The target is a bacterial DUF2442 domain-containing protein, and the sequence used here may be a single domain of it. The site brings its N-terminal loop together with a stretch of strands, loops and helix bearing aromatic and acidic side chains.

Target sequence: MGNPAWVVKKVIPRKDYTLLLTFEDGKQGVYDFRPNLSRPIFRKQQNIDFFMQAKAVYGSVVWPDDSDIAPEHLYEKSIRVAEF

Starting design, a helical minibinder of 74 residues: SRVEEALKKFIDSGNYLLRHGLEPKHRRIYRKLRDDVLKAINELEDEEERKRYMELFLEIYKKIKEEMKKLFGQ

This is the structural model for those sequences.
């Protein structure tokens, strides 16, 4: 598989407004979405039930209204889950 | 080739967004077409051909992203 490392394979949204992400290269990271809540494009995500509907679609994280976050940004800014 | 056809569709979709704005439905099509390029490249049996097309795709993708940032701040 030759996909770029930043391709999102799995996303688990959490009620504290974080996204637990698994990327193509196996990186698992936690992304804090809260700074985005002030952006007009993400107004609907201020409702936690809407935020919790995030899905991994075509390598991106997408909500039901087709709003999304760049997977490269998620890859760069997510904090790697400590190895065990 | 299948990769070249997928690349053309992806480029056309990116250019559409650049001309008409970041409409949610068209962003969905763009994401799908991006994935289609990746699938087509990974179906190639020749490793060197896969590498060449991946590098080409990533350069095109980078250019489209740079233009979107200039035009829309994103």
């Amino acid at each position: 598989m030759g996909n770029p490392a930043w391709v999102v394979k799995k996303v688990i949204p959490r009620k504290d407004y974080t996204l637990l992400l698994t990327f193509e290269d196996g990186k698992q990271g936690v992304y804090d979405f809260r700074p985005n809540l002030s952006r007009p494009i993400f107004r609907k995500q201020q409702n936690i039930d809407f935020f919790m509907q995030a899905k991994a679609v075509y390598g991106s994280v997408v909500w039901p209204d087709d709003s999304d976050i760049a997977p490269e940004h998620l890859y760069e800014k997510s904090i790697r889950v400590a190895e065990f | 080739s299948r990769v070249e056809e997928a690349l053309k569709k992806f480029i056309d979709s990116g250019n559409y967004l650049l001309r008409h704005g970041l409409e949610p439905k068209h962003r969905r099509i763009y994401r799908k077409l991006r994935d289609d390029v990746l699938k087509a490249i990974n179906e190639l049996e020749d490793e060197e051909e896969r590498k060449r097309y991946m590098e080409l795709f990533l350069e095109i993708y980078k250019k489209i992203k740079e233009e979107m940032k200039k035009l829309f701040g994103q």

All structures and effects on binding come from computational prediction, and none is measured.

The binder's second helix supplies most of the starting interface. Its Arg27, Arg28 and Arg31 face target Asp66 and Asp68, its middle lies against target Tyr58, and its far end meets target Asn3 and Pro4. The third helix reaches target Pro4, Trp6 and Glu72. Each mutant is built on and compared with the reference, the best design so far, which is initially the starting design.

As a result of Arg27→Tyr and Lys65→His, predicted affinity decreases. In the reference, Arg27 forms a salt bridge with target Asp68, as Lys65 does with target Glu72. Both swaps replace a flexible cation with a largely neutral ring. The mutant cannot be placed reliably on the target, so its contacts are unknown, and the loss cannot be assigned to either swap.

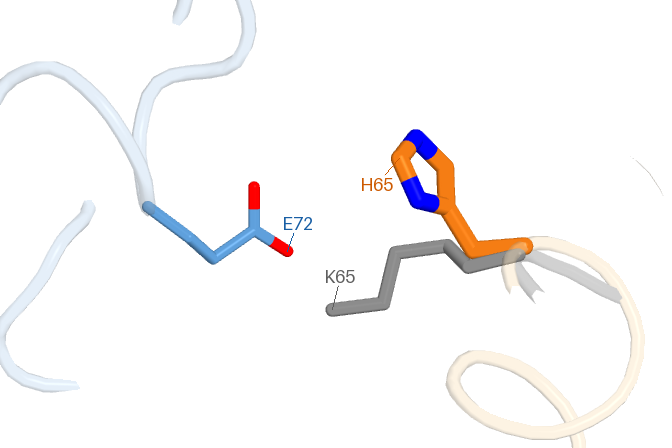
Lys65→His near target Glu72, with the mutant overlaid on the reference pose, the old side chain in gray, the new one in orange and the target in blue. Dashes in these pictures mark polar contacts in a single prediction; the text follows the consensus of the predictions, so the two can differ.

The Pro24→His and Arg28→His mutant is predicted to lose affinity for the target. Pro24, early in the second helix, only grazes target Asp65 and Asp66, whereas Arg28 rests against Asp66 and pairs with its charge. The mutant's binding geometry is uncertain, but histidine, shorter than arginine and mostly uncharged, is plausibly a poorer partner for this acidic loop.

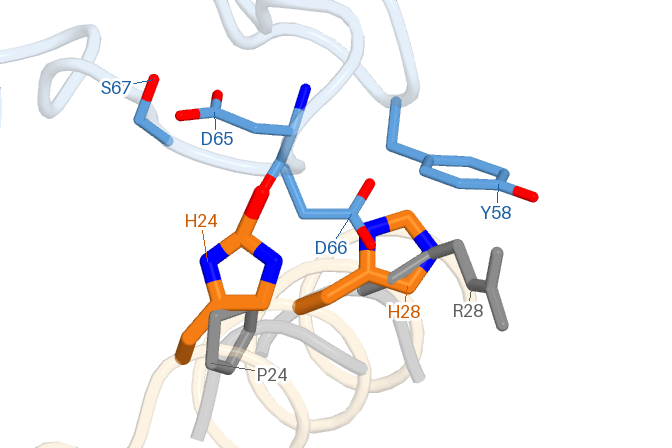
Pro24→His and Arg28→His with target Tyr58, Asp65, Asp66 and Ser67.

Relative to the reference, Leu44→Ile and Glu49→Leu make the design a better predicted binder. Position 44 lies in a loop and position 49 in the third helix, and neither holds a consistent contact with the target before or after. The contacts therefore do not explain the gain, although an effect on the binder's own fold is possible. Both swaps are carried into the new reference.

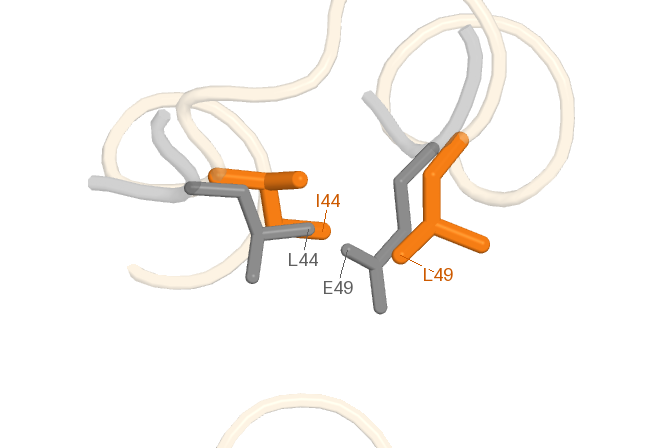
Leu44→Ile and Glu49→Leu, with no target residue near enough to be drawn.

With Leu38→Met and Asn42→Glu, computed affinity falls sharply. Toward the end of the second helix, Leu38 sits against target Pro4, while Asn42 touches target Gly2 and hydrogen bonds to Asn3. No dependable complex emerges for the mutant. Methionine is more flexible than leucine and glutamate puts a charge in place of a neutral amide, so either could upset the fit to the target's N-terminal loop.

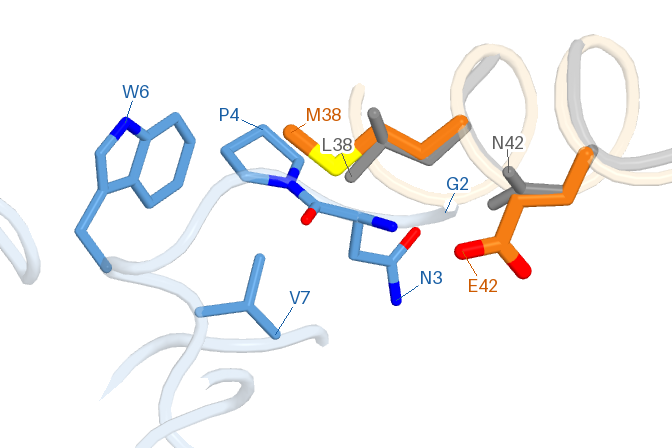
Leu38→Met and Asn42→Glu, overlaid on the reference pose, with target Gly2, Asn3, Pro4, Trp6 and Val7.

The His26→Tyr and Phe72→Arg mutant is expected to lose much of its affinity. Neither His26 in the second helix nor Phe72 in the third steadily engages the target in the reference, and the mutant's placement is unresolved. The contacts offer no explanation for this loss.

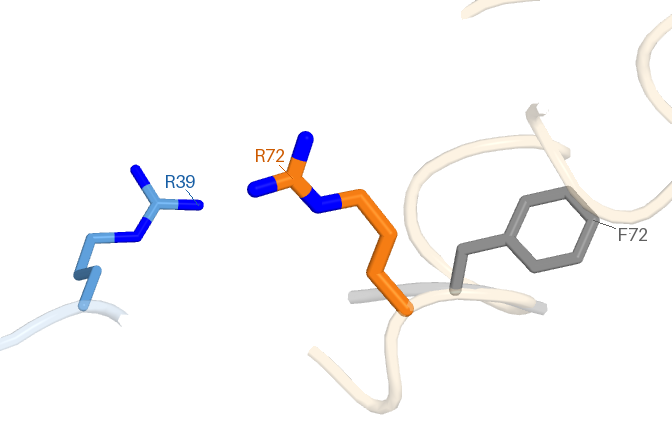
Phe72→Arg, overlaid on the reference pose, near target Arg39.

Compared with the reference, Leu38→Phe and Met54→Ile give a far poorer binder in the prediction. Leu38 and Met54 converge on target Pro4 from the second and third helices, giving its ring a nonpolar seat. A bulky aromatic and a β-branched side chain keep that seat hydrophobic but alter its contour. This suggests that shape matters here, though there is no trustworthy model of the mutant complex to confirm it.

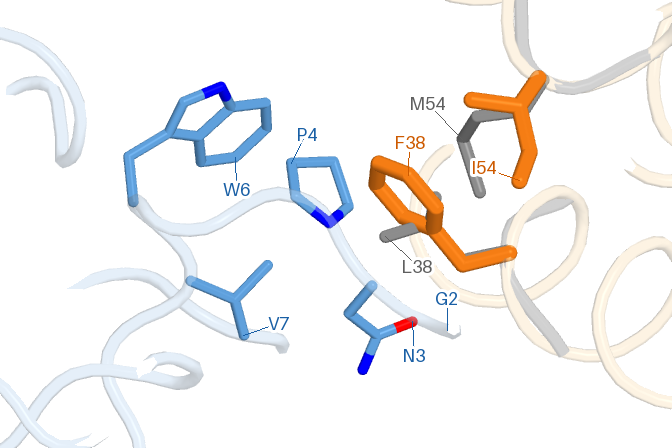
Leu38→Phe and Met54→Ile, overlaid on the reference pose, around target Pro4 and nearby Asn3, Trp6 and Val7.

Following Asp35→Gly and Gln74→His, modelled affinity decreases. Asp35 lies against target Tyr58, and the C-terminal Gln74 merely brushes target Arg39 and Ile41. How the mutant sits is unclear. Glycine removes the side chain that meets the tyrosine and tends to loosen a helix, which could account for the loss, but the histidine may also contribute.

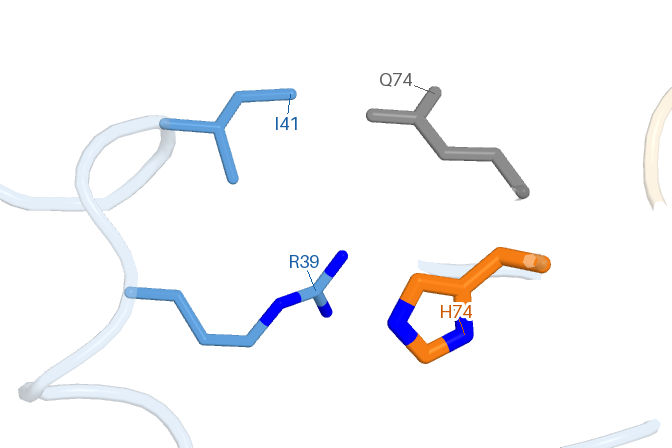
Gln74→His with target Arg39 and Ile41.

The mutant carrying Arg31→His and Gln74→Tyr is predicted to bind more weakly. Arg31 is central to the interface, lying against target Tyr58, Val62 and Asp68 and forming salt bridges with Asp66 and Asp68, while Gln74 is peripheral. Histidine has neither the reach nor the steady charge of arginine, making it the likelier cause, although the new contacts cannot be established.

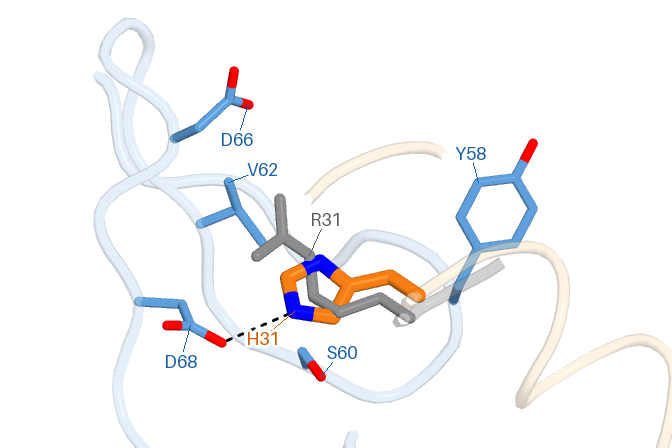
Arg31→His among target Tyr58, Ser60, Val62, Asp66 and Asp68.

Against the reference, Arg34→Lys and Gln74→Lys make a much poorer predicted binder. Arg34, midway along the second helix, hydrogen bonds to target Ser60, and Gln74 has only its glancing contacts. The mutant finds no well-defined position on the target. Since lysine preserves the charge at position 34, the length and hydrogen-bonding geometry of arginine may be what counts, unless the added cation near target Arg39 is responsible.

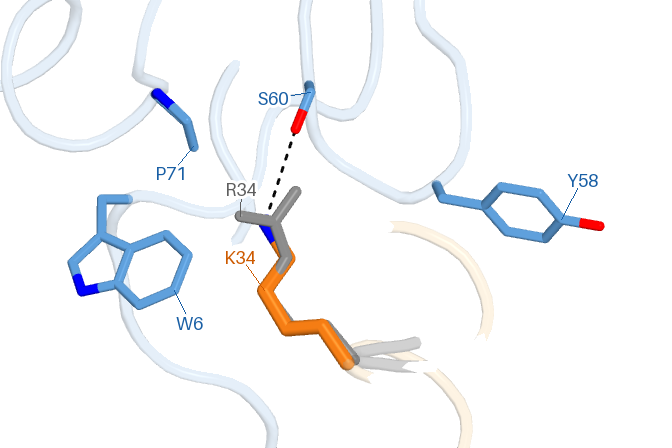
Arg34→Lys with target Trp6, Tyr58, Ser60 and Pro71.

As a result of Arg31→Gln and Asn42→Leu, predicted affinity drops steeply. Glutamine cannot reproduce the salt bridges from Arg31 to target Asp66 and Asp68, and a leucine side chain cannot hydrogen bond to target Asn3 as Asn42 can. The mutant's orientation is in doubt, but weakened polar anchoring at separate points on the second helix is a reasonable interpretation.

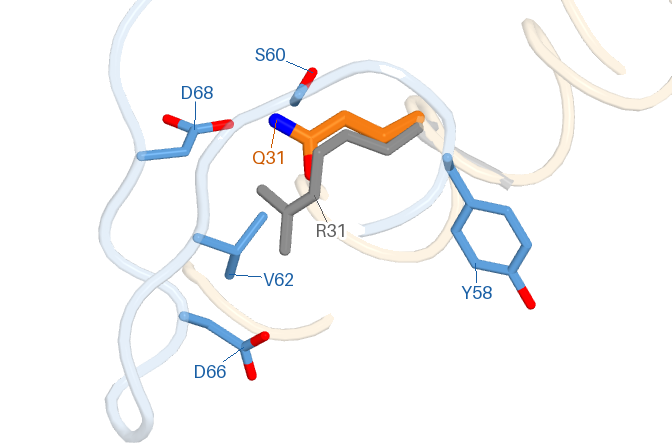
Arg31→Gln, overlaid on the reference pose, with target Tyr58, Ser60, Val62, Asp66 and Asp68.

The Glu23→Ile and Lys65→Ala mutant is predicted to gain a great deal of affinity. Loop position 23 has no lasting target contact with either side chain. Ala65 gives up the lysine's salt bridge and scarcely reaches target Glu72, so that bridge is dispensable in this setting. Elsewhere, binder Arg31 gains contact with target Ser60 and a hydrogen bond to the Asp66 backbone, and binder Arg34 settles against target Trp6. Removing a negative charge near the arginines may help the second helix seat on the acidic surface, but neither swap is tested alone. Both enter the reference.

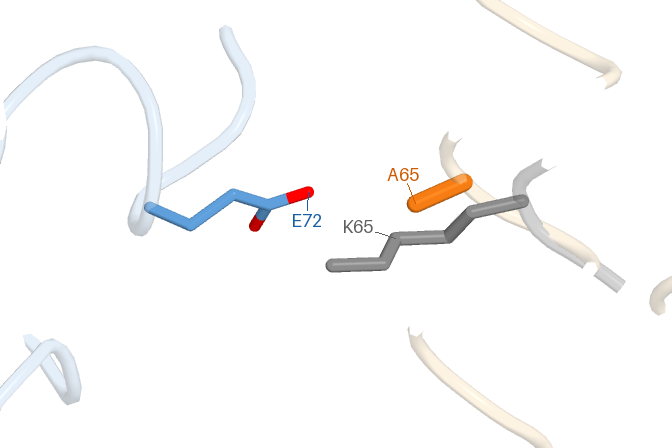
Lys65→Ala beside target Glu72.

Relative to this reference, Arg50→Leu and Lys51→Phe yield a far weaker modelled binder. Both positions lie early in the third helix, where Lys51 leans on target Met1 and Arg50 just skims it. Hydrophobic replacements might seem suited to a methionine, yet the mutant has no convincing bound arrangement. Such modest contacts do little to explain so large a loss.

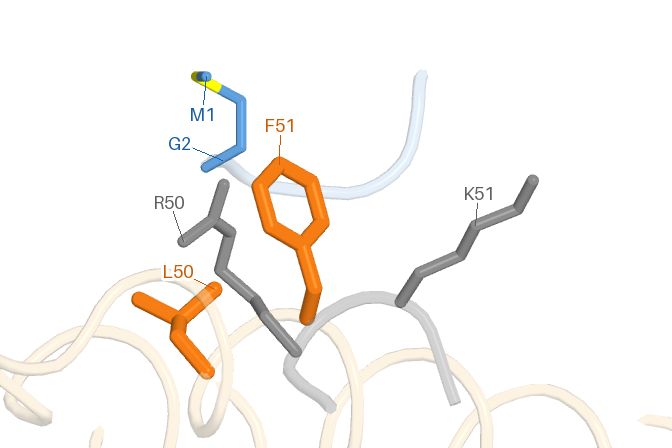
Arg50→Leu and Lys51→Phe with target Met1 and Gly2.

With Ser13→Tyr and Asp35→Glu, computed affinity decreases. Position 13, in the first helix, makes no steady target contact in either form, and Glu35 lies against target Tyr58 as the aspartate does. Binder Pro24 gains contact with target Asp66, while Gln74 loses the contact it has in the current reference with target Ile41. These shifts suggest a small change in seating without identifying the swap behind it.

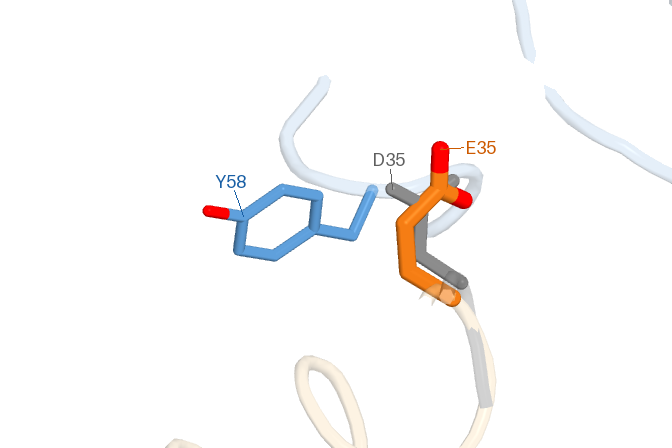
Asp35→Glu beside target Tyr58.

The Pro24→Asn and Arg34→Trp mutant is expected to suffer a large loss of affinity. Pro24 is at the fringe of target Asp65 and Asp66, but Arg34 lies against target Trp6 and hydrogen bonds to Ser60 and the Tyr58 backbone. A rigid indole is unlikely to reproduce that network, and losing the proline could also alter the start of the helix. Neither idea can be checked, as the mutant's placement is unreliable.

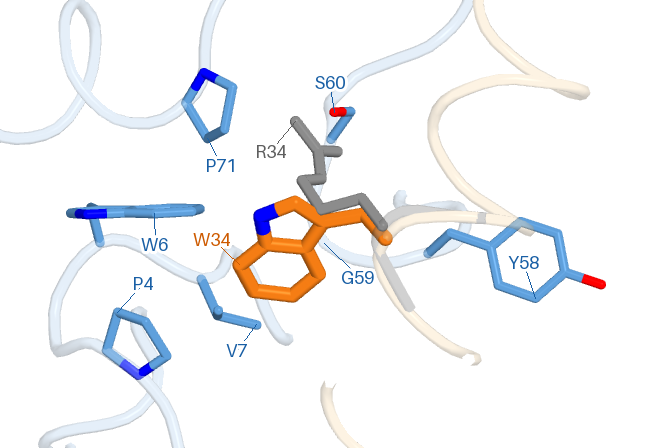
Arg34→Trp, overlaid on the reference pose, amid target residues including Trp6, Tyr58, Ser60 and Pro71.

Compared with the reference, Lys32→Val and Arg50→Ile make the design a much poorer predicted binder. Lys32 flanks target Tyr58, and Arg50 lightly touches target Met1. The new contacts are undetermined. Valine may be too short to reach the tyrosine ring, and both replacements are β-branched, which generally suits a helix less well than lysine or arginine.

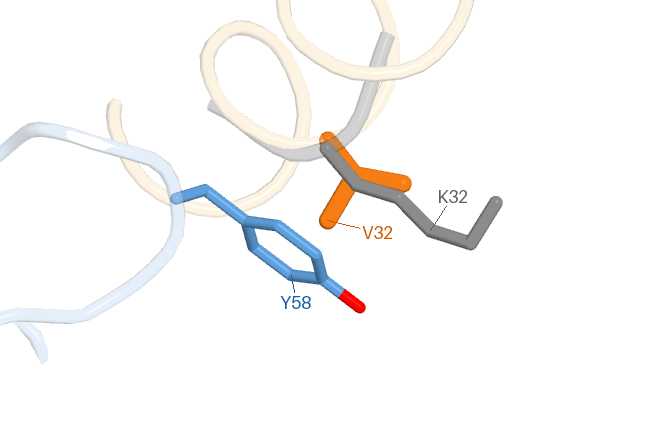
Lys32→Val, overlaid on the reference pose, next to target Tyr58.

Following Phe72→Tyr and Gln74→Tyr, predicted affinity increases. In the reference, Phe72 offers only a backbone hydrogen bond to target Arg39, and Gln74 rests on target Ile41. Tyr72 now nestles against target Ile41, Phe42 and Asp68, hydrogen bonding to both the side chain and the backbone of Asp68. Tyr74 meets target Ile69 and His73 and hydrogen bonds to the Ala70 backbone. Binder Pro24 and Arg34 also gain contact with target Asp66 and Pro71, respectively. A ring tipped with a hydroxyl appears well suited to this mixed nonpolar and polar surface, though the share of each swap is unknown. Both are kept in the reference.

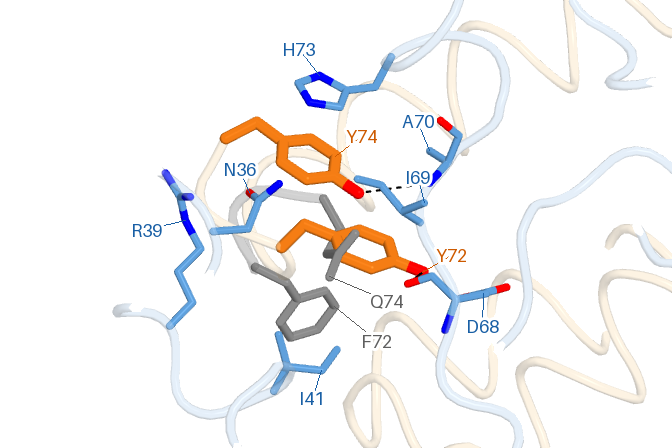
Phe72→Tyr and Gln74→Tyr, with the previous binder overlaid on the new pose, near target Arg39, Ile41, Asp68, Ile69, Ala70 and His73.

The Arg27→Asn and Tyr61→Met mutant is predicted to lose affinity heavily. Arg27 lies against target Asp68 in a salt bridge, while Tyr61, on the third helix, contacts target Trp6 and Glu72 and hydrogen bonds to the latter. The mutant complex is poorly defined. Asparagine lacks the charge and reach of arginine, and methionine lacks the ring and hydroxyl of tyrosine, so either could be costly.

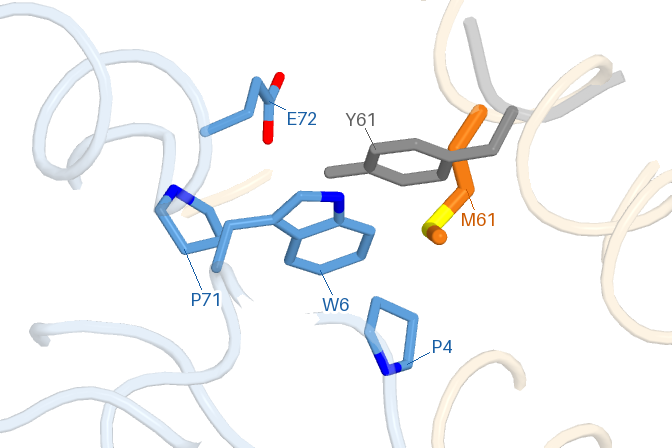
Tyr61→Met, overlaid on the reference pose, with target Pro4, Trp6, Pro71 and Glu72.

Relative to the reference, Arg27→Gln and Asn42→Leu produce a far poorer computed binder. The swaps remove the charge that pairs with target Asp68 and the amide that faces target Asn3, and no credible bound position is found. Every mutant altering binder Arg27 or Asn42 fares worse, which suggests that both matter, although each is always changed alongside another residue.

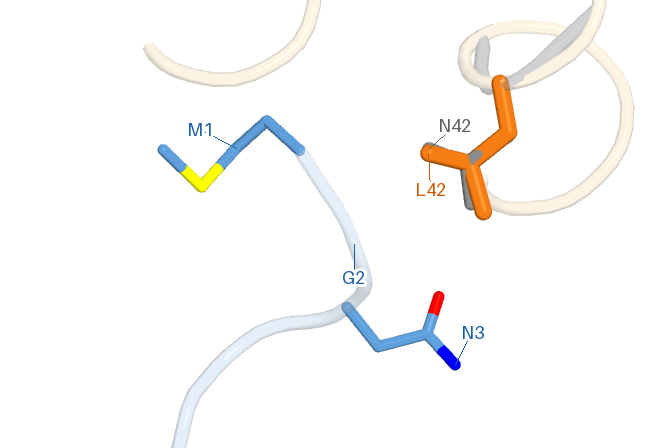
Asn42→Leu, overlaid on the reference pose, with target Met1, Gly2 and Asn3.

The best design overall combines Glu23→Ile, Leu44→Ile, Glu49→Leu, Lys65→Ala, Phe72→Tyr and Gln74→Tyr. It is predicted to bind far better than the starting design, and its interface is modelled with confidence.

Final sequence: SRVEEALKKFIDSGNYLLRHGLIPKHRRIYRKLRDDVLKAINEIEDEELRKRYMELFLEIYKKIAEEMKKLYGY

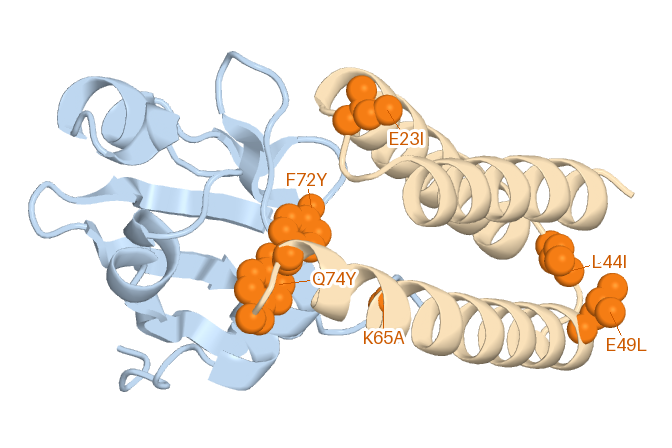
The whole final complex, with the target in pale blue, the binder in pale orange and the side chains that differ from the start as orange spheres.

Against this target, the predictions favor a helix presenting arginines at binder positions 27, 28 and 31 to target Asp66 and Asp68, with another at position 34 to hydrogen bond to target Ser60 and the Tyr58 backbone. Binder Lys32 and Asp35 flank the ring of that tyrosine. At the target's N-terminus, the favored arrangement places the nonpolar binder residues Leu38, Met54 and Leu58 around target Pro4, and the neutral amide of Asn42 beside target Asn3. Tyrosines complete the interface, with position 61 facing target Trp6 and Glu72, position 72 facing Ile41, Phe42 and Asp68, and position 74 facing Ile69, Ala70 and His73. Alanine suffices at position 65, and the best design also carries hydrophobic residues at 23, 44 and 49, outside the interface.

The predictions disfavor shortening or neutralizing the interface arginines, reshaping the seat for target Pro4, replacing binder Asn42 or Tyr61, and introducing glycine or β-branched residues into the contacting helices. Because all swaps come in pairs, these preferences are inferences for any single position, and they are best supported where several mutants agree, as at binder positions 27, 31, 34, 38 and 42.